Designing a minibinder for peptide deformylase

How does a small protein hold on to a surface where charged groups sit right beside hydrophobic ones? That was the problem posed by this site on peptide deformylase from Rhodobacterales. Covering nonpolar side chains is usually favorable, but taking water away from a charge or a backbone amide has a cost unless the binder supplies a partner.

The target had this sequence: MIRPILQHPDPLLRRICDRVPEISDEIKALASDMLETMYDAPGRGLAAPQVGELIRLFVIDTTWKEGAATPIVFVNPQIIATAPEQQTNAEACLSISDQSLDIARPSWVDVVWTDLNGTEKHDRFDGFAAACICHENDHLNGKLILDYEVAA

The starting design, a 67-residue minibinder, had this one: MNIDDLSDEEILAEMKEAIDAAYEFIFEEAKKRPDNDELLELLFMAFAARGQTKYIVEGREKFKNKI

Every structure and binding outcome here came from prediction, and none was measured.

At the start, the binder's second helix lay across the target's Leu35, Glu36, Tyr39 and Trp64, while its tail reached the target's Arg44, Ala92 and Phe128. Each mutant carried replacements in the binder, and was made from and compared with the best design so far.

The first mutant, K54S+K66D, was predicted to bind more weakly than the start. Lys54 in the second helix had made a salt bridge and a hydrogen bond with the target's Asp40, and Lys66 in the tail had rested on the target's Leu94. Serine cannot keep that salt bridge, but the mutant could not be placed reliably, and neither replacement was tested alone.

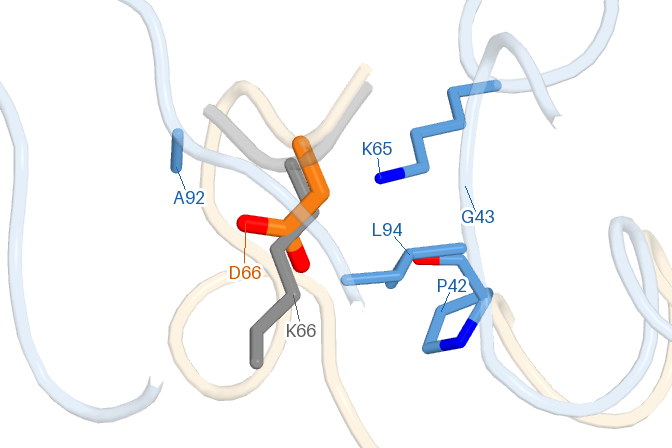
K66D near the target's Ala92 and Leu94, with the old side chain gray, the new one orange and target residues blue. These views use one predicted model apiece and draw its polar contacts as dashes; some don't hold up in repeat predictions, and the text doesn't count them.

With F47Q+Q52R+F63Y, affinity was expected to decrease. The binder's Phe47 had lain against the target's Glu36 and Tyr39, Gln52 had hydrogen-bonded to the target's backbone at Trp64 and Gly67, and Phe63 had covered the target's Pro42. No dependable structure emerged to show which change mattered.

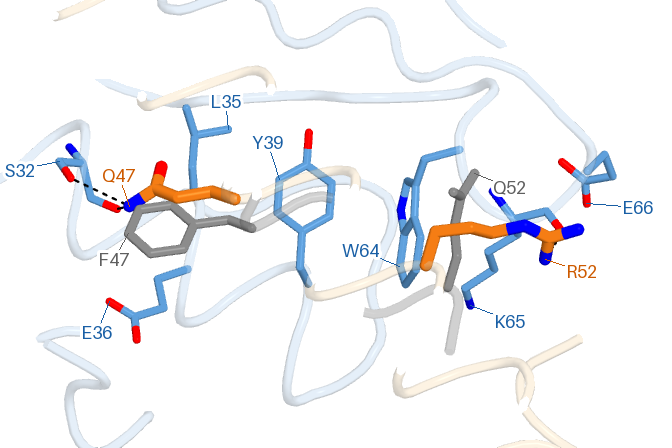
F47Q and Q52R with the target's Glu36, Tyr39 and Trp64.

On its own, F47A lowered predicted binding. Alanine removed the ring that had covered the target's Glu36 and Tyr39. The mutant's placement was uncertain, but the starting design presumably drew on that packing.

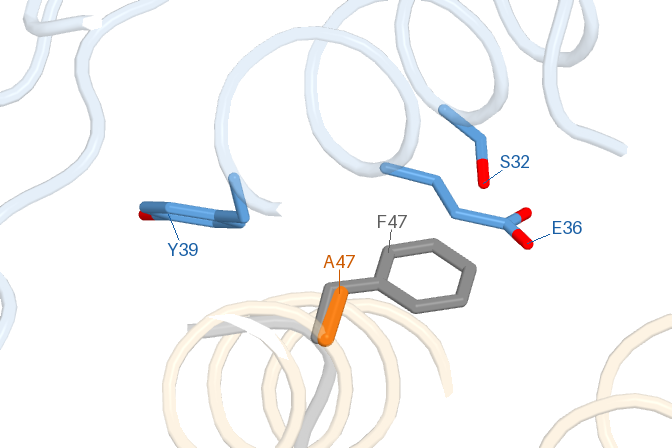
F47A beside the target's Ser32, Glu36 and Tyr39.

The computed verdict on K54E+Y55N+K66P was a far worse binder. No clear complex formed in the model, and there were several suspects. Glutamate could repel the target's Asp40, asparagine lacked the ring that had met the target's Pro42, Trp64 and Lys65, and proline would constrain the tail near the target's Leu94.

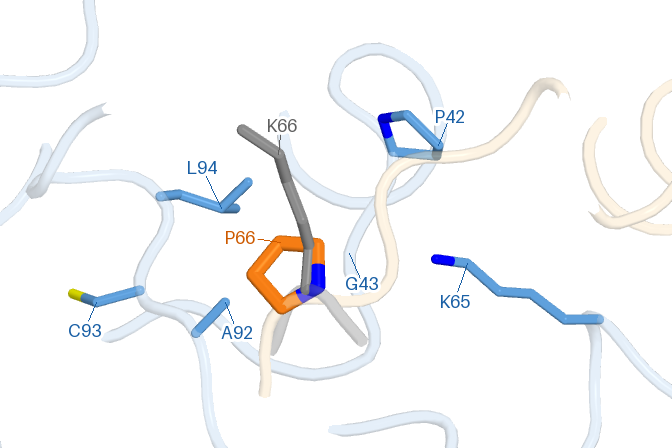
K66P near the target's Ala92, Cys93 and Leu94.

According to the model, binding after D37S moved upward. Early in the second helix, Asp37 had formed a salt bridge with the target's Lys28, whereas serine only grazed the target's Asn117. The binder's Phe47 also gained packing against the target's Ser32, though these contacts hardly explained the improvement. This mutant became the best design so far.

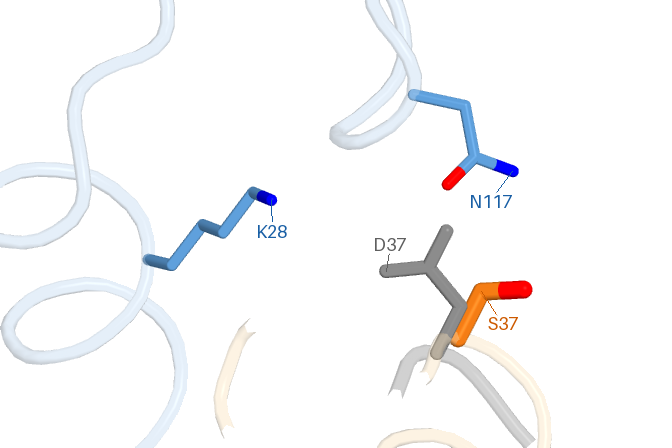
D37S with the target's Lys28 and Asn117.

Against that design, the F47Q+F63W mutant was predicted to bind far more weakly. Glutamine put a polar amide where a ring had met the target's Ser32, Glu36 and Tyr39, and tryptophan added bulk by the target's Pro42. Either might have hurt, and the binding geometry was too uncertain to say.

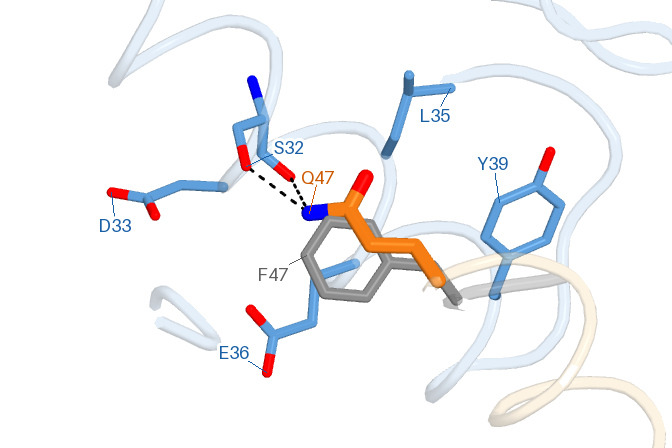
F47Q among the target's Ser32, Leu35, Glu36 and Tyr39.

In the case of Q52E+Y55F+F63Y, affinity was expected to fall. Both exchanged rings kept their contacts. The binder's Glu52 still touched the target's Trp64 but lost the hydrogen bonds to the backbone of Trp64 and Gly67. That was a plausible cause, though not an isolated one, since a carboxylate lacks glutamine's hydrogen-bond donor.

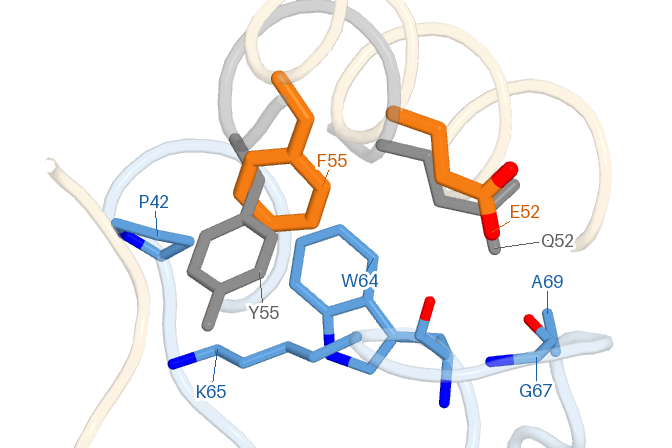
Y55F and Q52E with the target's Pro42, Trp64, Lys65 and Gly67.

Next, M15D+F27E+F47A raised predicted binding. In the binder's first helix, position 15 had no lasting target contact before or after, while the new Glu27 came near the like charge of the target's Glu36. Ala47 still met the target's Glu36 and Tyr39.

The whole binder shifted: its Tyr23 gained a hydrogen bond to the target's Glu36, its Leu40 reached the target's Lys28, and its Tyr55 left the target's Trp64. Since F47A alone had hurt the starting design, its effect apparently depended on the surrounding sequence. All three replacements were carried forward.

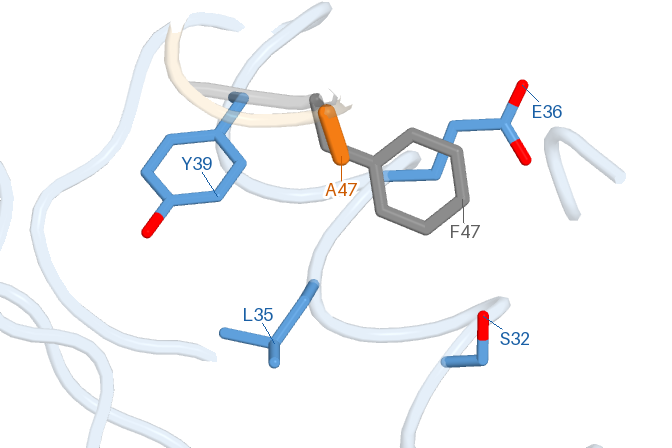
F47A with the target's Ser32, Leu35, Glu36 and Tyr39.

For A47W, the prediction was a much worse binder. Tryptophan reached the target's Ser32 as well as Glu36 and Tyr39, but the binder moved. Although its tail gained contacts, its Pro34, Leu40 and Phe44 lost their packing on the target's Asp25, Lys28 and Val73, respectively. The large ring may have levered that end away.

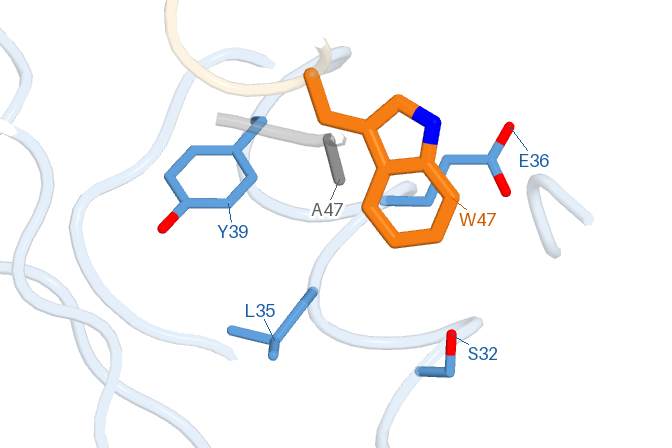
A47W beside the target's Ser32, Leu35, Glu36 and Tyr39.

Modelled binding after E27F+A48M+Q52V moved sharply downward. Restoring the binder's Phe27 removed a like-charge pairing, but methionine may have crowded the target's Tyr39, where Ala48 had fitted, and valine could not make Gln52's hydrogen bonds. Without a trustworthy structure, these remained guesses.

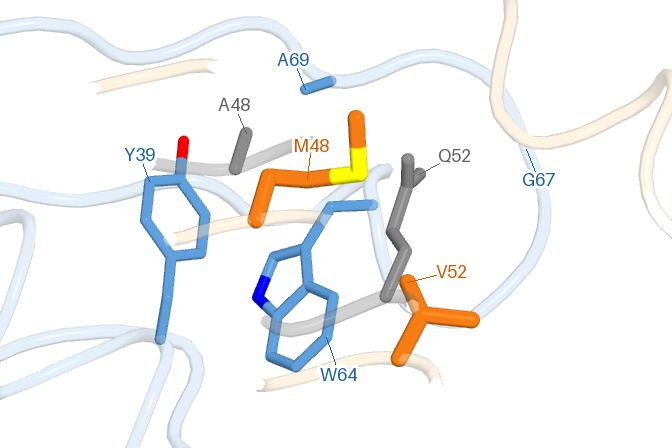
A48M and Q52V with the target's Tyr39, Trp64 and Gly67.

The R50L mutant and the best design so far were predicted to bind about equally. The binder's Arg50 had formed a salt bridge with the target's Glu36, whereas leucine found no steady partner, and the binder's Glu27 now approached the target's Asp33. The bridge seemed dispensable, perhaps because water competes for exposed charges. Leucine was not kept.

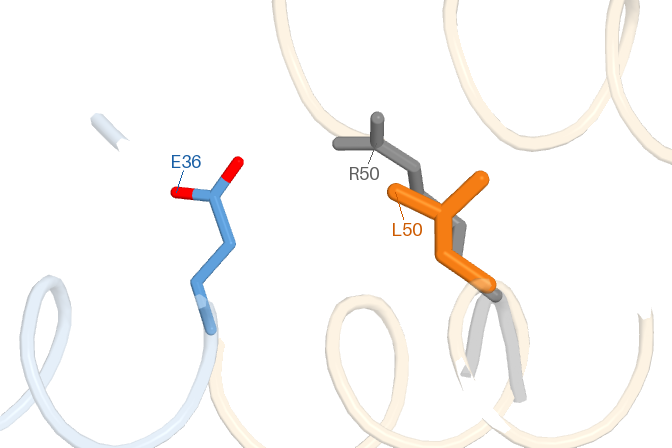
R50L next to the target's Glu36.

Given D35G+L40P+R50F, affinity was expected to drop steeply. The binder's Asp35, in a loop, had brushed the target's Lys28, Leu40 had packed against the target's Lys28 and Leu116, and Arg50 had paired with the target's Glu36. The mutant found no convincing position. Proline may have distorted the second helix, although its effect was not separated from the others.

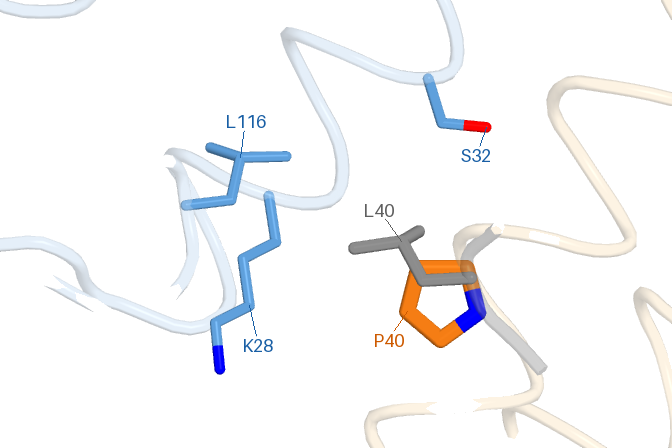
L40P with the target's Lys28, Ser32 and Leu116.

Here R50K+Q52F raised computed binding. Lysine preserved the salt bridge to the target's Glu36. Phenylalanine gave up glutamine's hydrogen bonds but lay against the target's Trp64, Lys65 and Gly67, and the binder's Tyr55 regained its contact with that tryptophan. Broader aromatic packing was a likely explanation, though the gain belonged to the pair. Both replacements were carried forward.

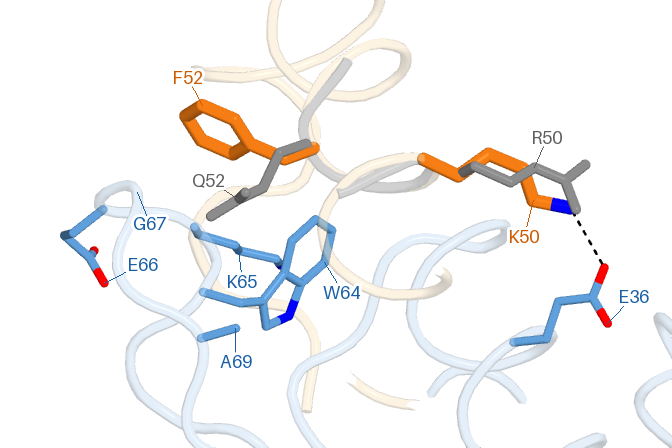
Q52F and R50K with the target's Glu36, Trp64, Lys65 and Gly67.

G51F+F52R+K66I came out of the prediction as a far poorer binder. The binder's Gly51 had sat just within reach of the target's Tyr39 and Trp64, perhaps leaving no room for a ring. Arginine removed the newly installed phenylalanine, and isoleucine put a branched side chain by the target's Ala92 and Leu94. The new contacts could not be established.

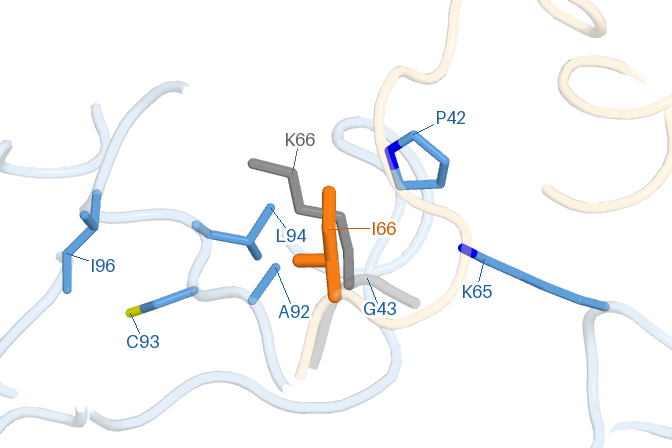
K66I near the target's Ala92, Leu94 and Ile96.

In the model, binding after E27R+L40I moved neither up nor down appreciably. Arginine removed the like-charge pairing with the target's Glu36 and exchanged a hydrogen bond to the target's Met1 backbone for packing on that residue. Isoleucine met the target's Lys28 as leucine had. Gains and losses may have cancelled, and neither replacement was kept.

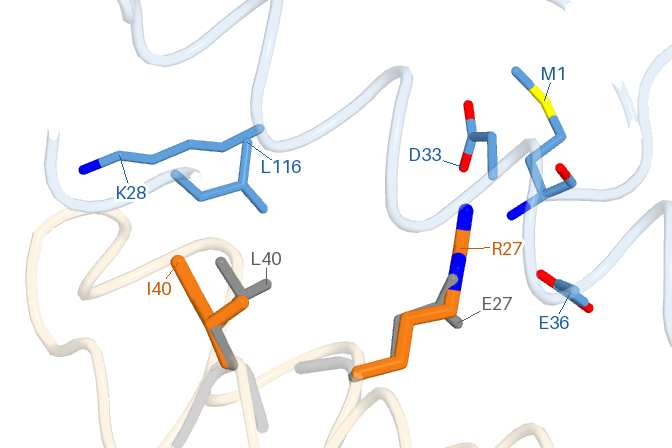
E27R and L40I with the target's Met1, Lys28 and Glu36.

The F52Y+F63H+N65Y mutant was predicted to bind about as well as the best design so far. The binder's Tyr52 kept phenylalanine's contacts. In the tail, His63 lost hold of the target's Pro42 and Lys65, while Tyr65 turned glancing contacts into packing on the target's Ala90 and a backbone hydrogen bond with its Ala92. These changes possibly offset each other, and the mutant was set aside.

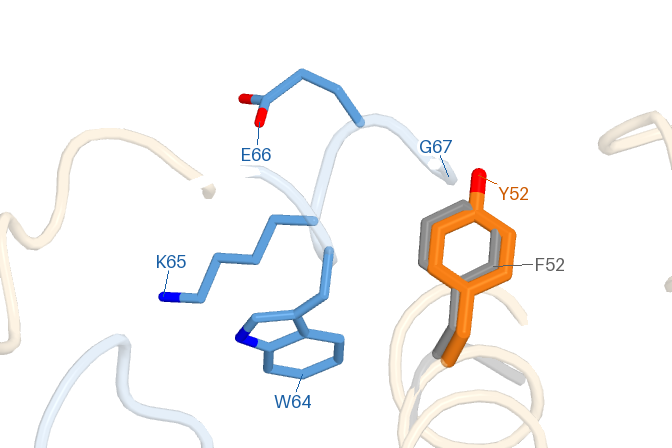
F52Y beside the target's Trp64, Lys65 and Gly67.

With L43K+F44L+Y55R, affinity was expected to decrease greatly. Lysine added a charge where the binder's Leu43 had skimmed the target's Ser32. Leucine shrank Phe44 in a largely hydrophobic patch, and arginine replaced the ring lying on the target's Pro42, Trp64 and Lys65. No reliable complex was available to apportion the loss.

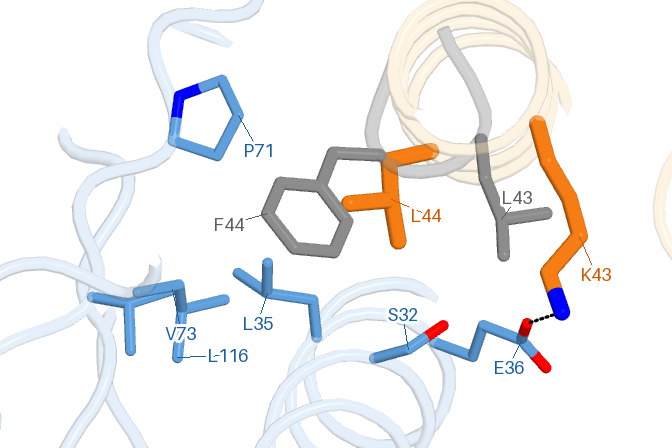
F44L and L43K with the target's Ser32, Leu35, Val73 and Leu116.

By itself, F44L lowered predicted binding greatly. Phenylalanine had spanned the target's Ser32, Leu35, Pro71, Val73 and Leu116, whereas leucine retained only Leu35. The binder's tail picked up contacts, but its Pro34 and Asp35 lost interactions with the target's Asp25 and Lys28. Being hydrophobic was apparently not enough, and the patch seemed to need the ring's reach.

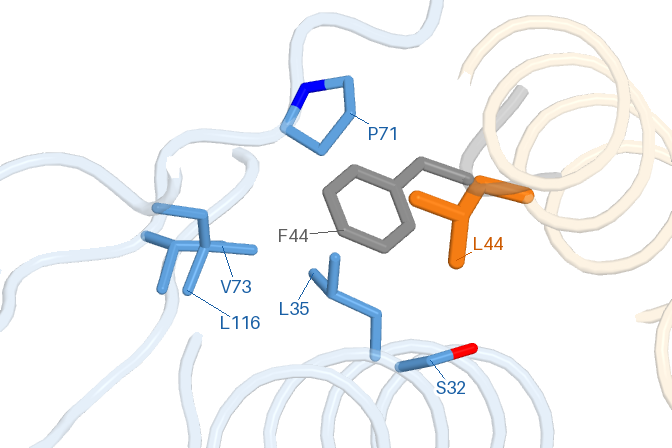
F44L among the target's Ser32, Leu35, Pro71, Val73 and Leu116.

The best design overall therefore carried M15D+F27E+D37S+F47A+R50K+Q52F. It was predicted to bind far better than the start, with a confidently modelled interface.

Its sequence was: MNIDDLSDEEILAEDKEAIDAAYEFIEEEAKKRPDNSELLELLFMAAAAKGFTKYIVEGREKFKNKI

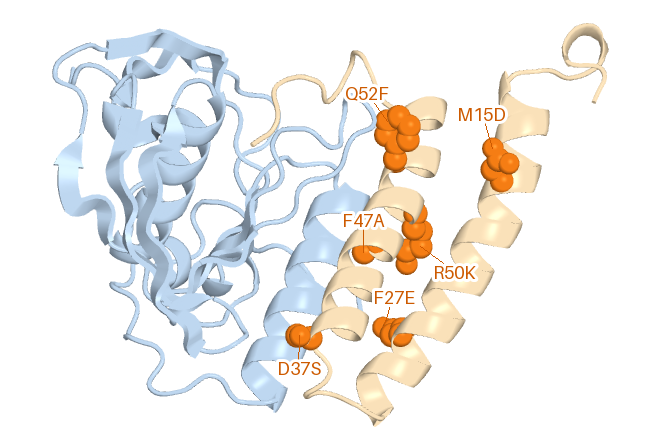
The final complex, with the target pale blue, the binder pale orange and side chains that differ from the start as orange spheres.

So what did this target want from a binder? Most clearly, the predictions favored phenylalanine at binder position 44, filling the patch around the target's Leu35 and Val73. They also favored designs with aromatic rings at 52 and 55 against the target's Trp64 loop. In the final arrangement, small residues at binder positions 47, 48 and 51 faced the target's Tyr39, although alanine at 47 succeeded only in a design that also had Asp15, Glu27 and Ser37.

Around that core, the favored design paired its Lys54 with the target's Asp40, and its Tyr23 and Lys50 with the target's Glu36, though a charge at 50 appeared optional. Its tail made backbone hydrogen bonds to the target's Arg44 and Ala92, and its Ile67, never varied, nestled against the target's Phe128, Cys132 and His135.

The predictions argued directly against leucine at binder position 44 and tryptophan at 47. On the less certain evidence of combined replacements, they also discouraged charges at 52, loss of the ring at 55 or the lysine at 54, bulk at 48 or 51, and proline at 40 or 66.